# Editing a minibinder against bacterial ornithine cyclodeaminase

Target, bacterial ornithine cyclodeaminase: MSSGPEFLTATTSKTPLFDGNDLQPGTHVTGVGAFTPEMQEIDVNTIKRARVIVDSREACMAEAGDIIKTNAHIEAELGDIVNGKYPGRNNNEEITFFKSVGLAAQDAAAAAAVLARAEVQRLGTMVEMD

Starting binder: SEYAGMSDEEIKEVIELAMDSVDRQIDFFEKYIEDKISERVFRRLIRRNEEMRSALRAVYKDMNLKNAMRVIRAFSNKVGAYDEMMEDLLS

All structures and binding outcomes here come from computational prediction, and none has been measured.

## Binder helix 3 and the rim of the interface

What happens when the starting binder takes Y32L and N49L? Y32 grazes target V82, and N49 has no steady partner. The result is a large predicted loss, with no reliable pose. Such sparse contacts do not explain it.

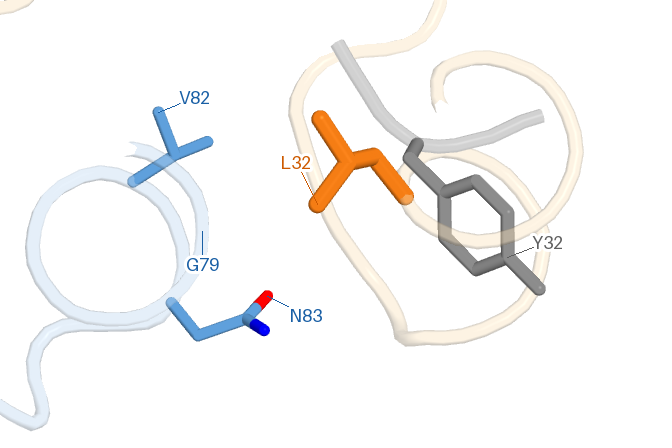
Y32L near target G79, V82 and N83, with the old side chain gray, the new one orange and target residues blue. Throughout, dashed lines are the polar contacts of just the one model drawn; the description keeps to bonds found in a majority of the models.

How do I72A and L90I fare in helix 3? I72 rests on target A111 and L115, while L90 lies against target I53, I81, Y86, G88 and T96 and hydrogen-bonds backbone to backbone with target R89. Predicted binding is essentially unchanged, and the starting binder remains the working design. A72 keeps target L115, and I90 only brushes its surroundings. Binder V71 picks up target A111, perhaps compensating.

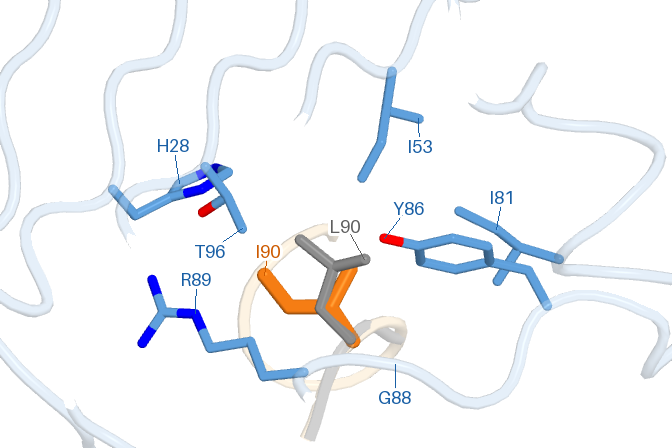
L90I among target I53, I81, Y86, G88, R89 and T96.

What about Y3M, A4P and F75Y? Y3 contacts target T12, A112 and A113, A4 skims target A116, and F75 sits among target A10, V32, D107, A108 and A111. Predicted binding is sharply reduced, and no pose can be trusted. A hydroxyl may fit poorly in F75's largely nonpolar pocket, though either loop edit could contribute.

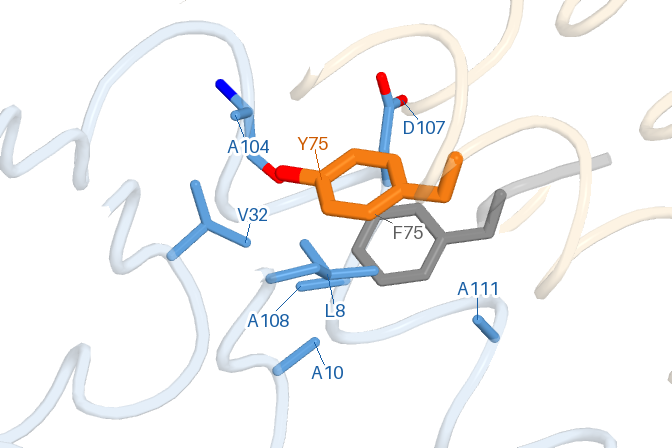
F75Y with target A10, V32, D107, A108 and A111.

What does removing two hydroxyls with Y32F and Y82F do? Y32 lightly touches target V82, and Y82 leans on target L103. Predicted binding holds about level, so neither edit is kept. Both phenylalanines reproduce the old contacts, suggesting that the hydroxyls add little.

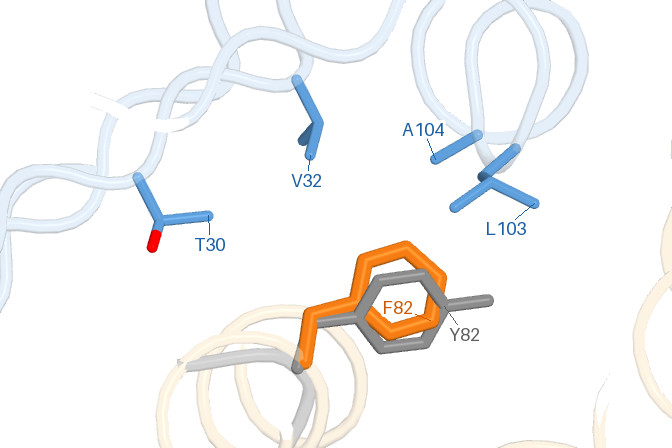
Y82F near target V32, L103 and A104.

## Along the target helix that begins at Q106

How does the binder respond to M6F and A18V? M6 makes a backbone hydrogen bond to target R117, and A18 meets target Q106. This mutant gives a predicted loss. F6 contacts target A113 but lacks the hydrogen bond. V18 reaches target Q106, D107 and A110, while binder S21 and V71 lose contacts. The branched valine may hold the helices apart, although the loop edit could equally matter.

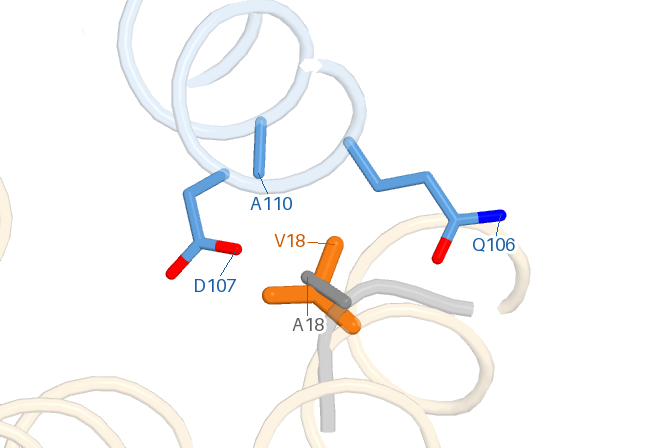
A18V facing target Q106, D107 and A110.

What follows from S1W, Y3K and L90N, at the two ends of the chain? S1 grazes target A116, Y3 covers target T12, A112 and A113, and L90 nestles by target I53 and I81. The predicted loss is large, and the complex has no dependable pose. Putting polar groups on two mostly nonpolar patches is a plausible cause.

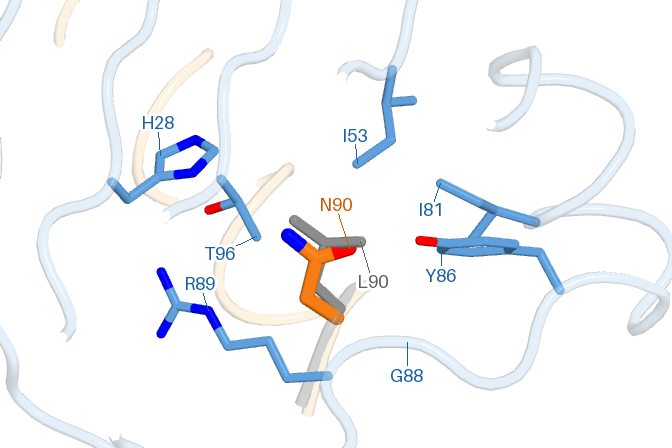
L90N overlaid on the working design's pose, with target I53, I81, Y86 and T96.

Where do Y3T, V59E and A68L lead? Y3 lies on target T12, A112 and A113, V59 on target V114, and A68 just reaches target V114 and A118. Predicted binding falls steeply, leaving the binder's position uncertain. Threonine gives up the aromatic ring and glutamate brings charge beside a valine, but no single edit can be blamed.

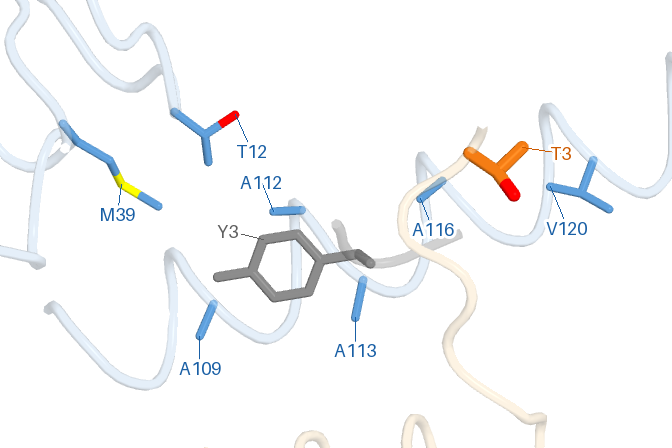
Y3T overlaid on the working design's pose, with target T12, A112 and A113.

What is the effect of L17A with A68M? L17 only brushes target Q106, as A68 does target V114 and A118. Predicted binding is improved, and this mutant becomes the working design. A17 remains marginal, whereas M68 spreads across target V114, R117, A118 and Q121. A long, flexible side chain probably fills space that alanine leaves open, though the two edits are not tested separately.

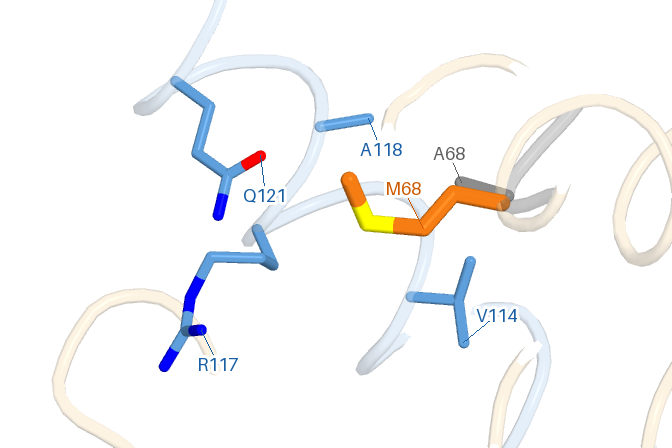
A68M against target V114, R117, A118 and Q121.

What do Y3M, L65A and D83E do to this design? Y3 now touches target F35, A112 and A113, and L65 touches target A118 and R122. D83 hydrogen-bonds to target T30, close to the like charge of target E6. They bring a predicted loss. M3 keeps its neighbors and adds target A109, but A65 has no steady contact. E83 trades the T30 bond for one to the backbone of target F7 and stays near E6. Lost packing at 65 or the shifted bond may be responsible.

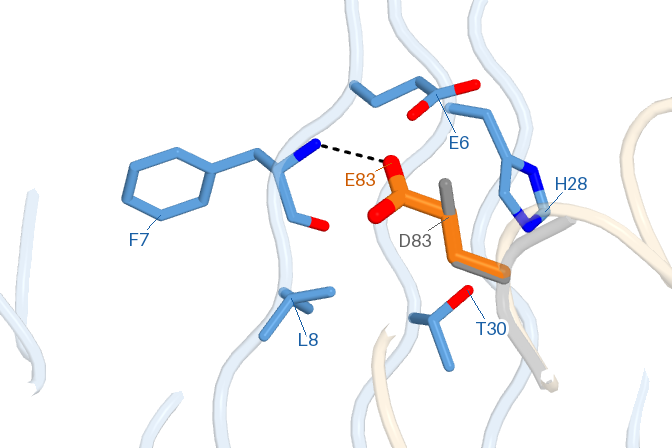
D83E beside target E6, F7, L8 and T30.

## Around target L103 and D107

How do two leucines, Y32L and Y82L, perform? Y32 skims target V82, and Y82 rests against target L103. There is a predicted gain, and both edits enter the working design. The leucines keep those contacts, while binder F29 joins in on target L103 and binder S21 hydrogen-bonds to target Q106. Smaller side chains may let helix 1 settle differently. Y32L is evidently tolerated here, which casts suspicion on N49L in the first mutant.

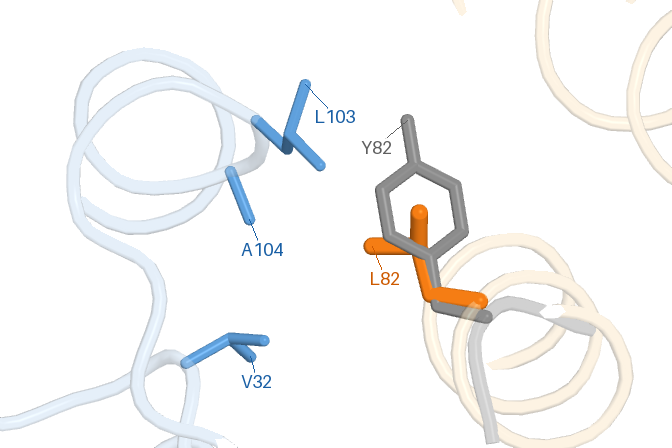
Y82L near target V32, L103 and A104.

What comes of N49L and L56Y in helix 2? N49 has no lasting target contact, and L56 just touches target A110. Predicted binding is reduced. Y56 packs against target A110 and hydrogen-bonds to target D107, but binder S21, K78 and L82 each lose an interaction. L49 still has no steady partner. It appears in a predicted loss for the second time, perhaps through an effect on the binder's own fold.

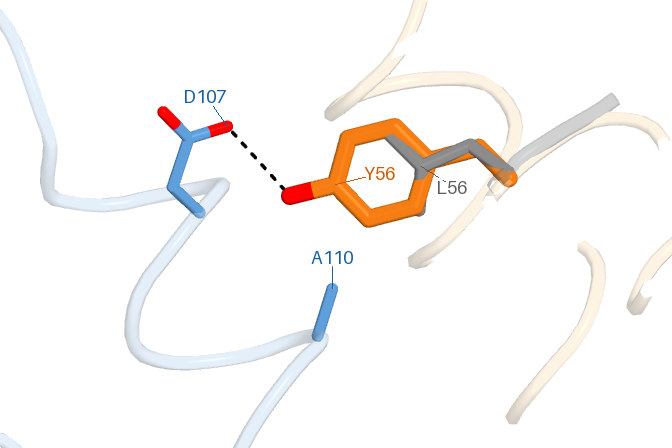
L56Y with target D107 and A110.

## The target's N-terminal edge

What happens with M6E and E87D? M6 contacts target A113 and bonds through its backbone to target R117. E87 touches target H28, near the negative charge of target E6. The outcome is a predicted loss. Binder E6 keeps the backbone bond but loses A113. D87 lies against target S2 and E6, and binder D83 loses its bond to target T30. Persisting repulsion and lost nonpolar contact could both contribute.

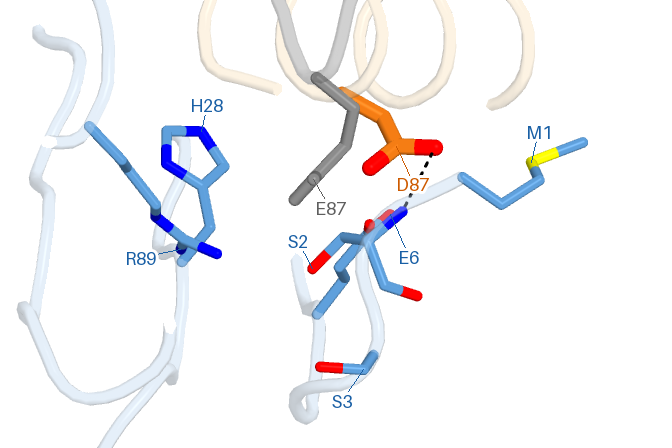
E87D near target S2, E6 and H28.

And with A18G, L56Y and E87R? A18 meets target Q106, L56 grazes target A110, and E87 sits by target H28 and E6. Predicted binding is improved, so all three join the working design. R87 forms a salt bridge with target E6 and hydrogen-bonds to the backbone of target S2 and G4. Y56 again bonds to target D107, and G18 makes only faint contact. Relief of charge repulsion is a likely contributor, and since L56Y also appears in a predicted loss, its share is uncertain.

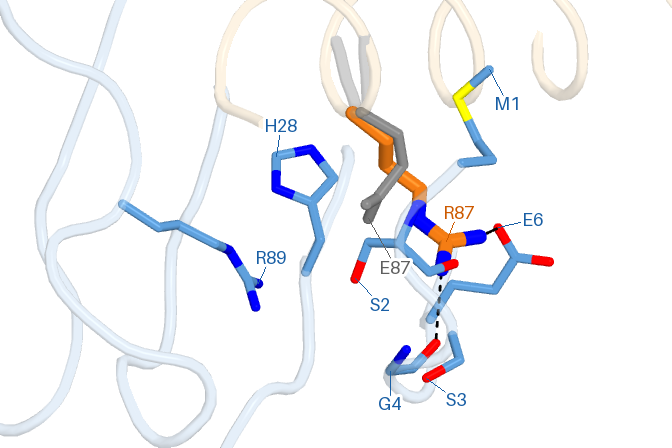
E87R with target S2, G4, E6 and H28.

## The packing face of helices 2 and 3

How does the design take S38D, N64S and L82R? S38 has no steady partner, N64 brushes target Q121, and L82 packs against target L103. A large predicted loss follows. Contacts at 38 and 64 hardly change, but R82 turns to target F98 and hydrogen-bonds with target S100. Binder F29 also leaves target L103. Charge probably suits this nonpolar spot poorly, though the other edits may contribute.

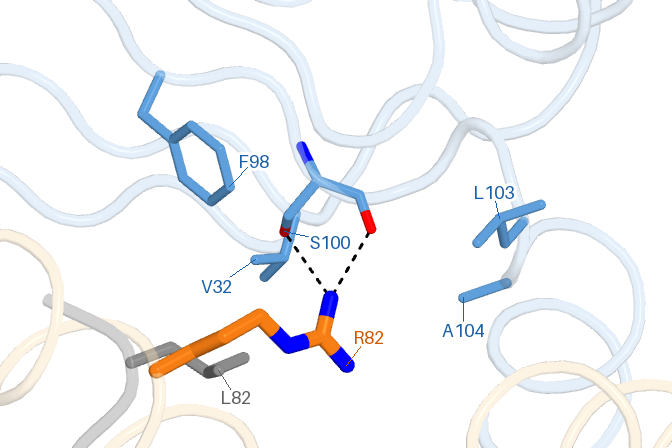
L82R near target F98, S100 and L103.

What difference do I72L and R87G make? I72 contacts target V114 and L115, and R87 holds the salt bridge to target E6. Predicted binding barely moves, and the working design stays as it is. L72 adds target A111, while G87 makes just a backbone hydrogen bond to target S3. Avoiding an acid at 87 may matter more than the salt bridge, unless L72 offsets its removal.

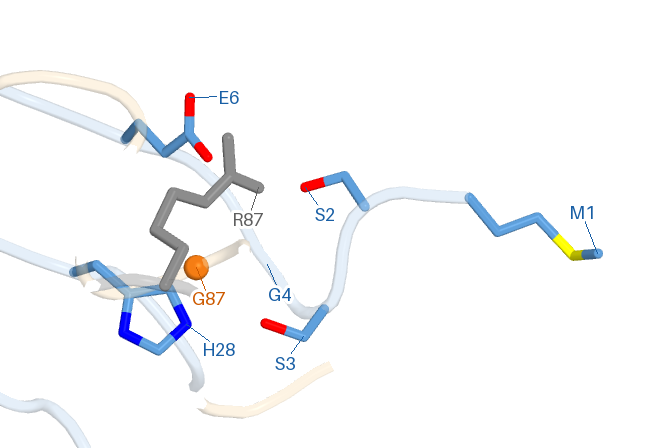
R87G near target S2, S3, G4 and E6.

What about S7E and V79L? S7 skims target R117, and V79 fits against target L8 and V32. Predicted binding is reduced. E7 forms no salt bridge with target R117, and L79 exchanges target V32 for A10. Binder F28, F75 and L82 also lose contacts, suggesting that the longer leucine disturbs the packing around it.

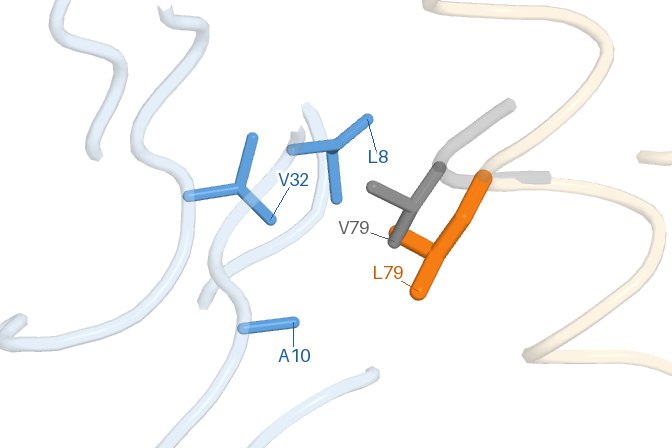
V79L with target L8, A10 and V32.

What results from Y56K and E84R? Y56 hydrogen-bonds to target D107 and covers target A110, while E84 has no regular contact. The predicted loss is large, with no credible pose. Lysine could in principle pair with target D107, but it may replace the nonpolar bulk of tyrosine or leucine poorly. E84R cannot be ruled out.

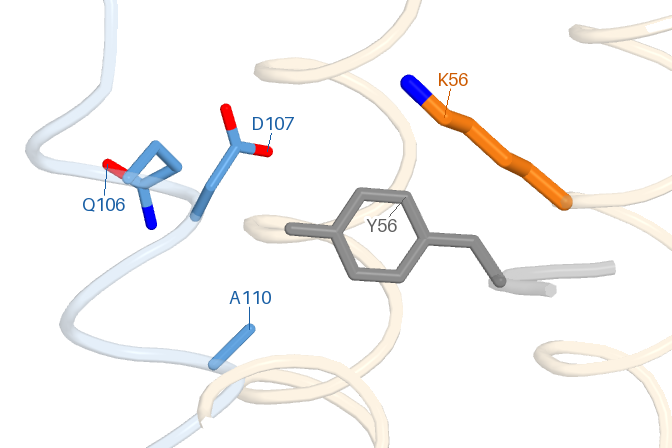
Y56K overlaid on the working design's pose, with target Q106, D107 and A110.

## What this target wants from a binder

The best design carries L17A, A18G, Y32L, L56Y, A68M, Y82L and E87R. It shows a large predicted gain over the start, with a confidently modelled interface.

Its sequence: SEYAGMSDEEIKEVIEAGMDSVDRQIDFFEKLIEDKISERVFRRLIRRNEEMRSAYRAVYKDMNLKNMMRVIRAFSNKVGALDEMMRDLLS

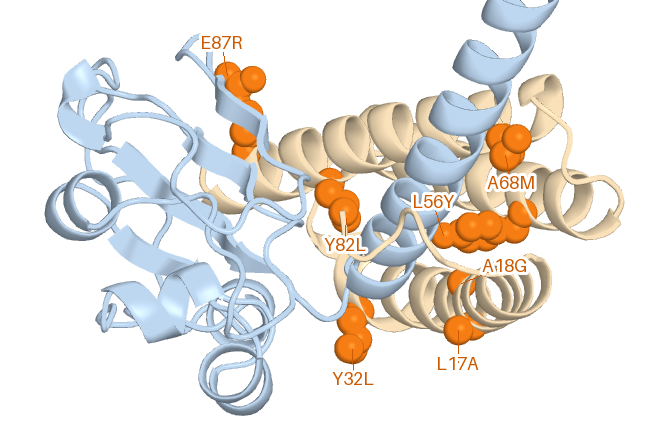
The whole final complex, target pale blue and binder pale orange, with side chains that differ from the start as orange spheres.

The predictions favor a mostly nonpolar face on binder helix 3. Methionine at 68 and leucine at 65 cover the area around target A118, phenylalanine at 75 sits by target A108 and A111, and valine at 79 meets target L8 and V32. Leucine at 82 joins binder F28 and F29 on target L103. Binder Y3 and M6 cover target A113, while positions 72 and 90 tolerate some nonpolar changes.

Polar contacts complete the modelled interface: binder E2 with target K14, binder D8 with target R117, binder Y56 and K78 with target D107, and binder D83 with target T30. The predictions also favor small residues at 17 and 18, opposite target Q106, and arginine or possibly glycine at 87, near target E6.

They lean against charge at 3, 6, 56, 59 and 82, an acid at 87, extra bulk at 18, 75 and 79, and leucine at 49. Every mutant combines edits, so these single-position preferences remain inferences.